# Side-chain changes in a minibinder against HmoA

The target was the heme-degrading monooxygenase HmoA from Pseudomonadota.

Target sequence: MTEPSDNSRIYRLDKFVVPNPARGEFLARVRETHQLLKELPGFIRDFLMERSHTDDSFILVTLVEWQDEESIRNARAAVMDMHRKTEFDTREILARLGIEADIGNYRIAGD

Starting binder sequence: QSEKAIKQLEKMMSKMMKEARELERELEKEGNDEEKKEKIKEKLESYLIVLFQLENLFGEENQ

Computed backbone of the complex, before any changes:
């Protein structure tokens, strides 16, 4: 059975520059998160990838493939409901700690 | 099943935020023990990455 061509797929790609000593903690926390994501409607698969960067750091890339934009929107709504009550600014703290992050949602380039 | 996973994510986020606040406070108070400070920092960093991912999971309002 052939899967249909999938211009609707959304790929969430996150890239972090991570200090080497923190690798174990980071991977453990990301894996826990991805185990929960696997149970959400529209989750297709994920990849956790890494490469060396400097003598003191590595790059972690996480990729989650979602069936379509509606699936990602439904999952987002649930997360956003939790977020309304948070006063914790993780972006500011990550920046203060010098952790670089680049995140985004992507489509297959191919209109 | 998906309701259960969503509730588990909420619980995990709430717990991590509480622990991250405690770790941040602990890091502020820790004086000269560099080894202990580094361990606290490693845990704090791991929680912050996951919290950041979840806060921006879908990026609908790009900021």
């Amino acid at each position: 059975m052939t899967e249909p061509s999938d211009n609707s797929r959304i790929y969430r790609l996150d890239k972090f520059v991570v200090p080497n000593p923190a690798r174990g903690e980071f991977l453990a926390r990301v894996r826990e998160t991805h185990q929960l994501l696997k149970e959400l409607p529209g989750f297709i698969r994920d990849f956790l990838m890494e490469r060396s960067h400097t003598d003191d750091s590595f790059i972690l890339v996480t990729l989650v493939e979602w069936q379509d934009e509606e699936s990602i929107r439904n999952a987002r709504a649930a997360v956003m409901d939790m977020h309304r009550k948070t006063e914790f600014d993780t972006r500011e703290i990550l920046a203060r700690l010098g952790i670089e992050a680049d995140i985004g949602n992507y489509r297959i380039a191919g209109d | 099943q998906s309701e259960k996973a969503i509730k588990q994510l909420e619980k995990m986020m709430s717990k991590m935020m509480k622990e991250a606040r405690e770790l941040e406070r602990e890091l502020e108070k820790e004086g000269n023990d560099e080894e202990k400070k580094e361990k606290i920092k490693e845990k704090l960093e791991s929680y912050l990455i996951v919290l950041f991912q979840l806060e921006n999971l879908f990026g609908e309002e790009n900021q």

All structures and binding outcomes described here were predicted by computer rather than measured.

## Glu10Ile and Ser46Thr

Compared with the starting design, the mutant carrying Glu10Ile and Ser46Thr showed essentially no change in predicted affinity. The starting binder could not be placed reliably on HmoA. In the mutant, Ile10 lay against target Ala78, Val79 and Met82, and Thr46 against target Glu25, Phe26 and Arg29, without evident benefit. The starting design remained the current lead.

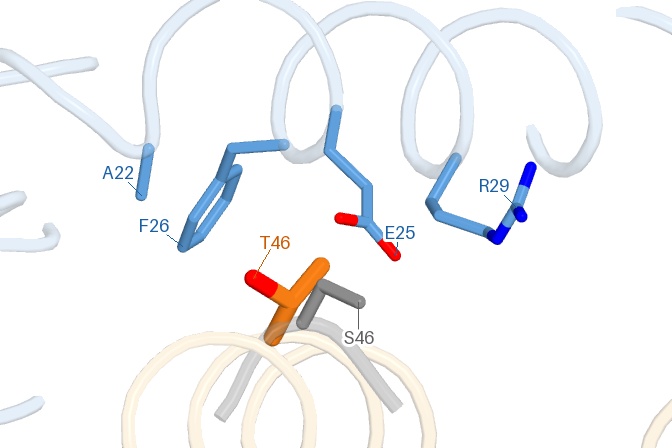
Ser46Thr near target Glu25, Phe26 and Arg29, with the old side chain gray, the new one orange and target residues blue. Only one of the repeated predictions is pictured each time, with dashes for its possible hydrogen bonds; the text goes by what most predictions agree on, which may be fewer bonds.

## Glu45Gln and Phe52Leu

Following Glu45Gln and Phe52Leu in helix 2, predicted binding was about the same. Gln45 hydrogen-bonded to the backbone of target Leu97, and Leu52 met target Arg91, Leu94 and Ile103, but neither change was kept.

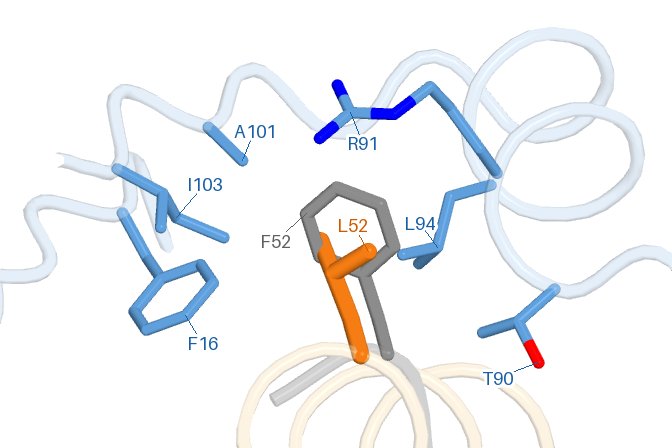
Phe52Leu beside target Phe16, Arg91, Leu94 and Ile103.

## Glu10Trp and Glu55Gln

With Glu10Trp and Glu55Gln in place, one in each helix, the binder roughly matched the current lead in predicted binding. Removing these negative charges left its placement uncertain, with no contacts to interpret.

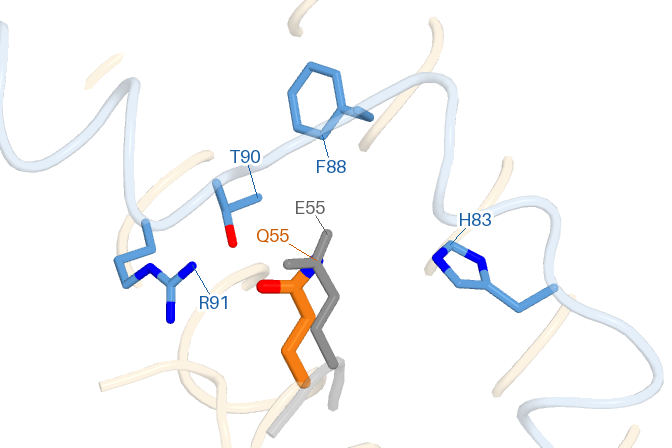
Glu55Gln near target His83, Phe88, Thr90 and Arg91.

## Ser46Met and Ile49Trp

For the Ser46Met and Ile49Trp mutant, computed binding strength stayed much the same. The added hydrophobic bulk on helix 2 produced no well-defined complex, and the starting design was retained.

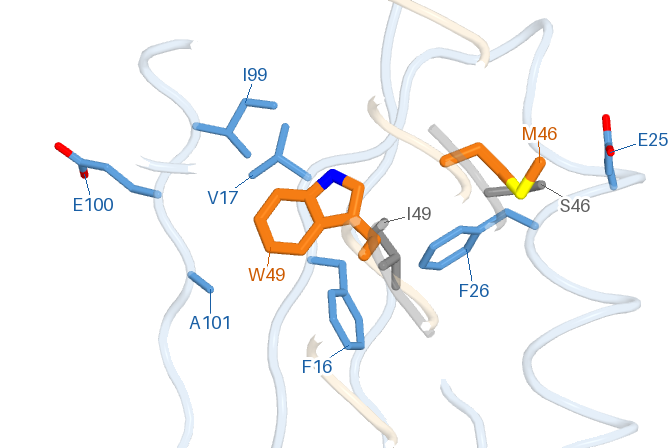
Ile49Trp and Ser46Met near target Phe16, Glu25, Phe26 and Ile99.

## Leu57Met and Glu60Leu

Swapping in Leu57Met and Glu60Leu gave a far stronger predicted binder. Met57, late in helix 2, settled against target Arg12, Leu37 and Trp66, while Leu60 in the following loop touched target His83. Flexible methionine may have fitted this site better than branched leucine, or replacing the loop's charge may have helped. The pair was carried forward as the current lead.

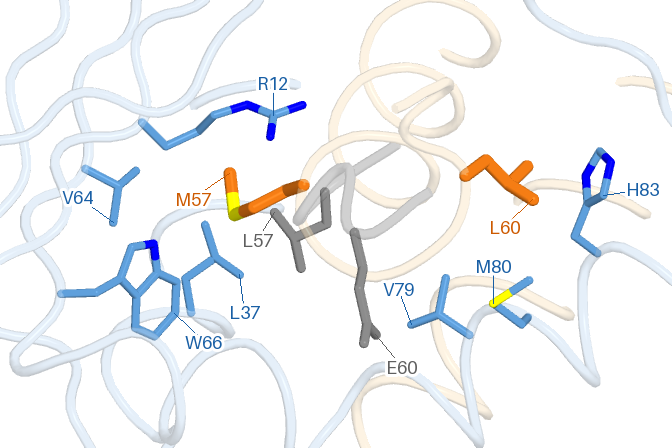
Leu57Met and Glu60Leu with target Arg12, Leu37, Trp66 and His83.

## Ser46Leu and Phe52Thr

Relative to the current lead, the binder carrying Ser46Leu and Phe52Thr showed a large loss of predicted affinity. Ser46 had hydrogen-bonded to target Arg29, and Phe52 had covered a patch including target Phe16, Leu94 and Ile103. The mutant no longer docked reliably, perhaps because leucine lacks the hydroxyl and threonine cannot fill a ring's space.

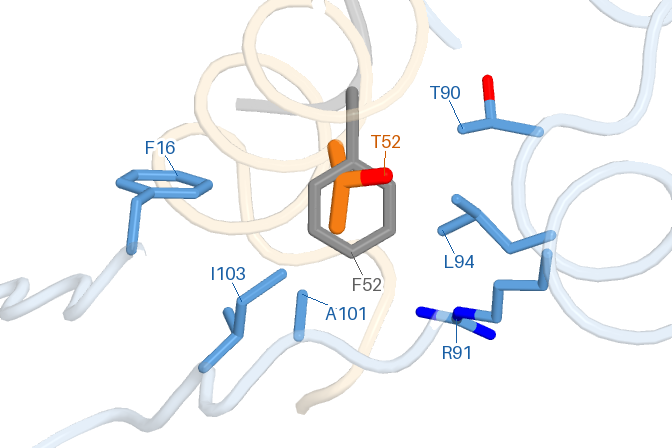
Phe52Thr beside target Phe16, Arg91, Leu94 and Ile103.

## Ser2Met and Glu45Ile

Following Ser2Met and Glu45Ile, predicted binding was reduced. Met2, at the start of helix 1, kept target Pro41 and also reached Asn74. Ile45 retained target Leu97 and Ile99 but lost Phe26, and binder Ser46 lost its hydrogen bond to target Arg29. These losses may have outweighed gains elsewhere.

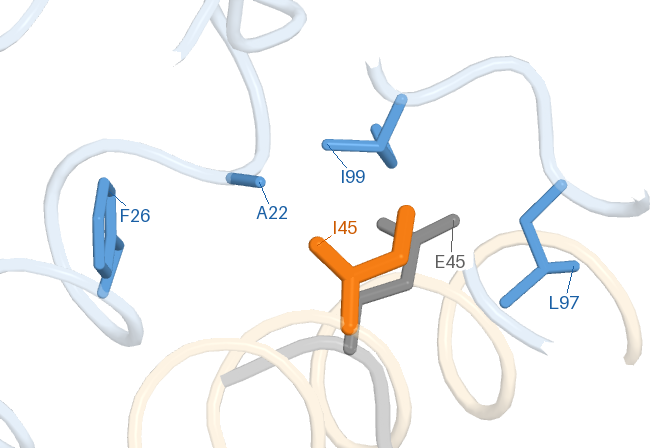
Glu45Ile near target Phe26, Leu97 and Ile99.

## Ile6Leu and Val50Thr

With Ile6Leu and Val50Thr, the binder fell far short of the current lead in predicted binding. Leu6 preserved the contacts with target Asn74 and Ala75. Thr50 kept target Arg29 and Thr33 but lost Val30, and binder Phe52 parted from target Phe16 and Thr90. A hydroxyl replacing a methyl may have suited this surface poorly, although Val50Thr was not tested alone.

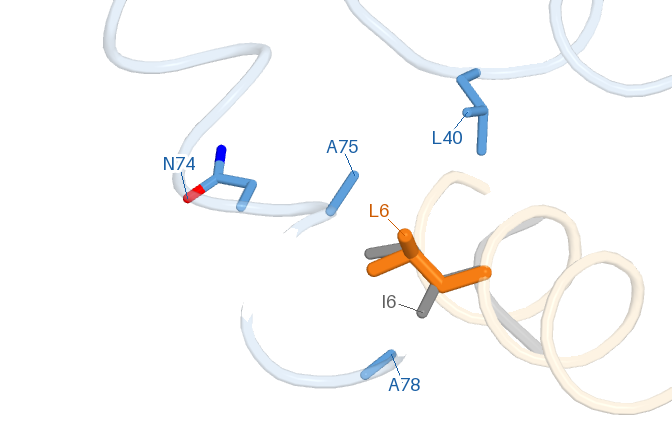
Ile6Leu near target Leu40, Asn74, Ala75 and Ala78.

## Tyr47His and Phe52Leu

For the Tyr47His and Phe52Leu mutant, modelled binding weakened. His47 only grazed target Arg29, on which tyrosine had rested, and Leu52 no longer reached target Phe16, Thr90 or Ala101. Smaller side chains plausibly covered less surface, a cost that the poorly placed starting design might have concealed for Phe52Leu.

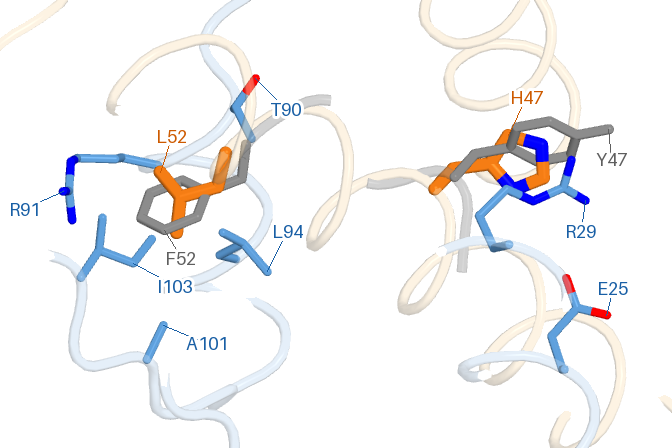
Phe52Leu and Tyr47His with target Arg29, Arg91, Leu94 and Ile103.

## Glu42Leu and Leu54Phe

Introducing Glu42Leu and Leu54Phe left a far weaker predicted binder. Both helix 2 positions kept their target partners, Pro21 and Ala22 for Leu42 and Thr33 for Phe54, so local contacts did not explain the drop. Binder Ser46 lost target Arg29 and binder Ile6 lost target Ala75, suggesting a shifted fit.

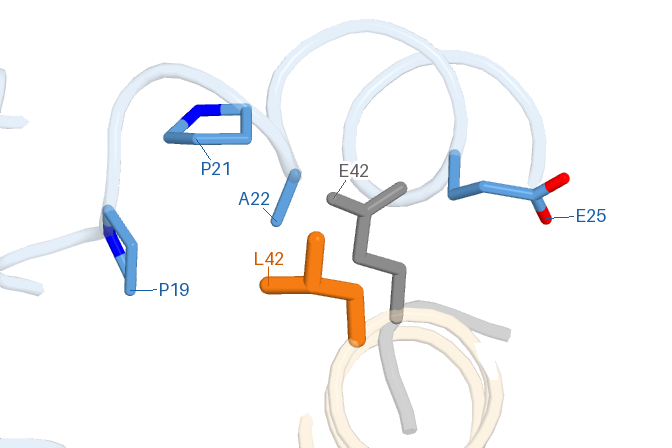
Glu42Leu near target Pro21, Ala22 and Glu25.

## Glu45Ile and Asn56Thr

Compared with the current lead, the binder carrying Glu45Ile and Asn56Thr showed a large gain in predicted affinity. Ile45 met the same target residues as glutamate had, Phe26, Leu97 and Ile99, with chemistry presumably better matched to this hydrophobic patch. Thr56 kept a backbone hydrogen bond to target Arg12 and traded asparagine's bond to target Arg91 for a side-chain bond to Arg12. Binder Met57 also gained a backbone hydrogen bond to target Asn105.

Because Glu45Ile had fared worse alongside Ser2Met, Thr56 or the combination may have been decisive. Both changes joined the current lead.

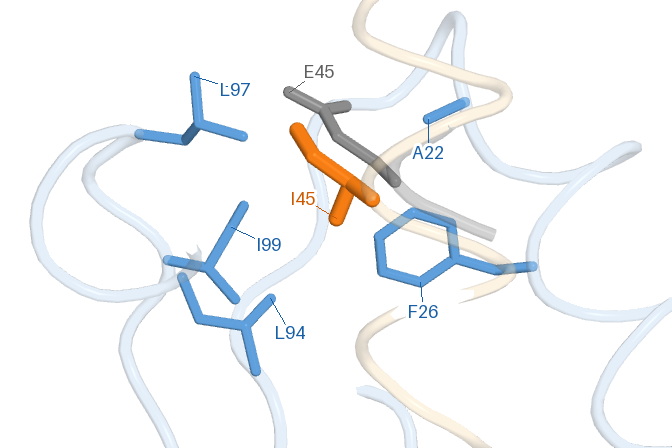
Glu45Ile beside target Phe26, Leu94, Leu97 and Ile99.

## Gln8Arg and Ile49Leu

Following Gln8Arg and Ile49Leu, predicted binding was essentially unaltered. Arg8 added a salt bridge to target Glu39, and Leu49 added target Ile99 to Phe16, Phe26 and Leu94. Possibly offsetting this, binder Glu10 approached the like-charged target Asp81, and the bond to target Asn105 disappeared. Neither change was kept.

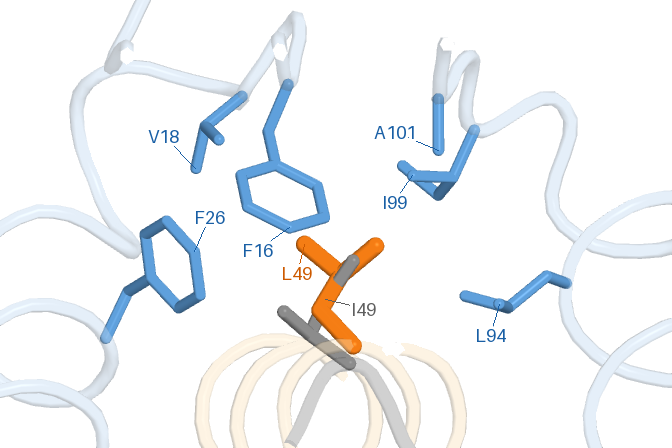
Ile49Leu among target Phe16, Phe26, Leu94 and Ile99.

## Arg25Lys and Lys29Glu

With Arg25Lys and Lys29Glu in place, the binder was predicted to roughly match the current lead. Neither helix 1 position engaged the target consistently before or after, which probably explains why even a charge reversal was tolerated.

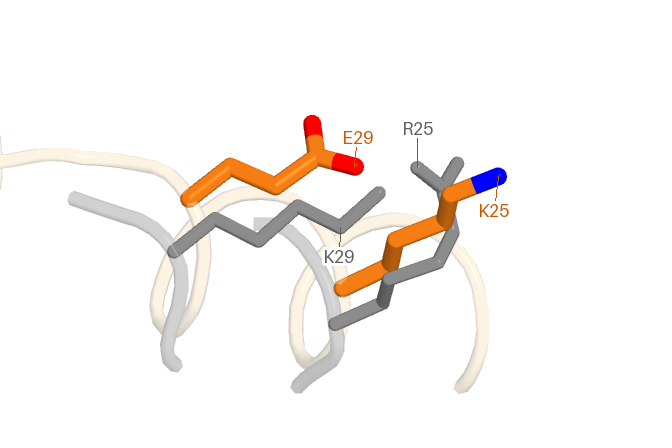
Arg25Lys and Lys29Glu, with no target residue close enough to draw.

## Met16Leu and Leu54Phe

For the Met16Leu and Leu54Phe mutant, computed binding strength declined. Leu16 lost methionine's faint contact with target Glu32 and Thr33, while Phe54 stayed on Thr33. The contacts explained little, although both mutants containing Phe54 had lost ground, hinting that the ring fitted poorly.

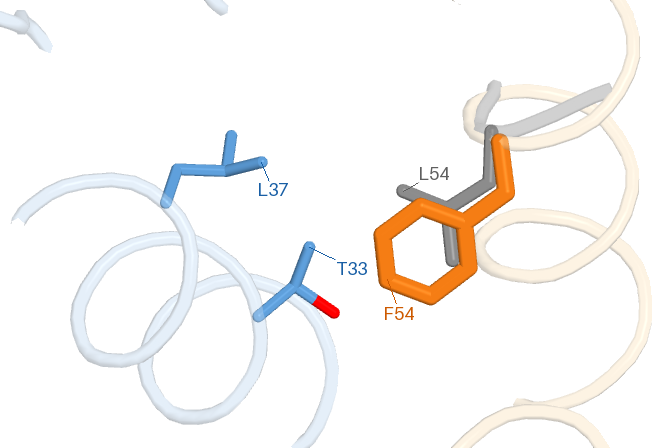
Leu54Phe beside target Thr33 and Leu37.

## Ile49Leu and Phe58Thr

Swapping in Ile49Leu and Phe58Thr produced a much weaker predicted binder. Phe58 had occupied a hydrophobic pocket formed by target Leu37, Leu40, Trp66, Ile72, Ala75 and Val79. Thr58 instead touched target Arg76 and made a backbone hydrogen bond to target Asn105. Leu49 had the same contacts as when it was tolerated alongside Gln8Arg, so the vacated pocket was the likelier cause.

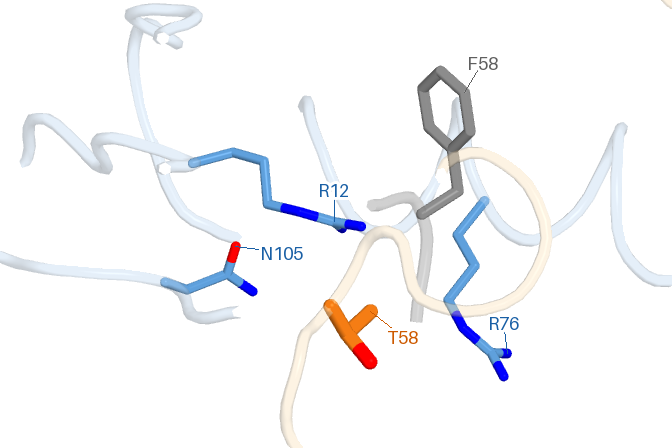
Phe58Thr near target Arg12, Arg76 and Asn105, with the old binder laid onto the new pose.

## Glu10Phe and Glu61Asn

Against the current lead, the binder carrying Glu10Phe and Glu61Asn showed a loss of predicted affinity. Phe10 met only glutamate's existing partners, target Ala78 and Met82, and Asn61, at a previously unengaged loop position, brushed target Arg91. Binder Met57 lost its bond to target Asn105, but so had an earlier neutral mutant, leaving the cause unclear.

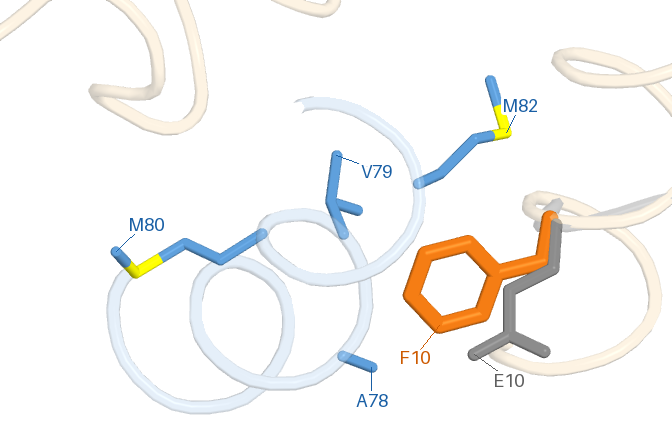
Glu10Phe near target Ala78, Val79 and Met82.

## What the predictions favored

The best design combined Glu45Ile, Asn56Thr, Leu57Met and Glu60Leu. It had a well-defined modelled interface and far better predicted binding than the start.

Final binder sequence: QSEKAIKQLEKMMSKMMKEARELERELEKEGNDEEKKEKIKEKLISYLIVLFQLETMFGLENQ

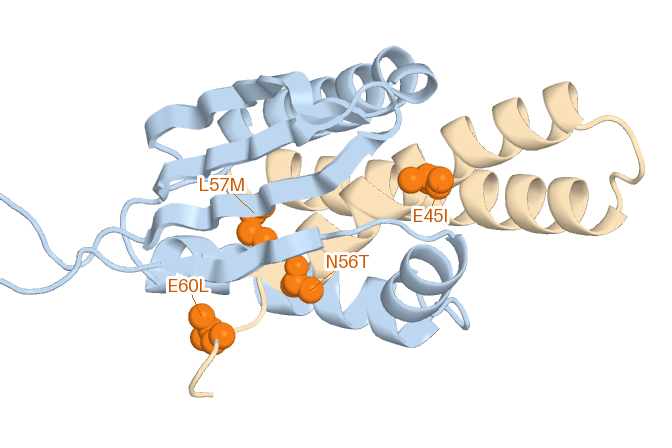
The final complex, with the target pale blue, the binder pale orange and side chains differing from the start as orange spheres.

Helix 2 carried the core of the interface, supported by helix 1 residues such as Leu9, Met12 and Met13. The predictions favored aliphatic side chains at binder positions 45 and 49 around target Phe26, phenylalanine at 52 against target Leu94 and Ile103, and methionine at 57 with phenylalanine at 58 beside target Leu37 and Trp66. Polar residues complemented this packing: binder Thr56 hydrogen-bonded to target Arg12, and binder Gln53 to target Asp14 and Thr62. The retained changes arrived in pairs, so their individual value remained uncertain, particularly for Leu60, which made no steady contact in the final complex.

With the same caution, the predictions argued against shrinking binder Tyr47, Phe52 or Phe58, making Val50 polar, or enlarging Leu54. Extra hydrophobic bulk at binder positions 2, 10, 42 and 46 brought no predicted benefit, nor did altering charge away from the interface.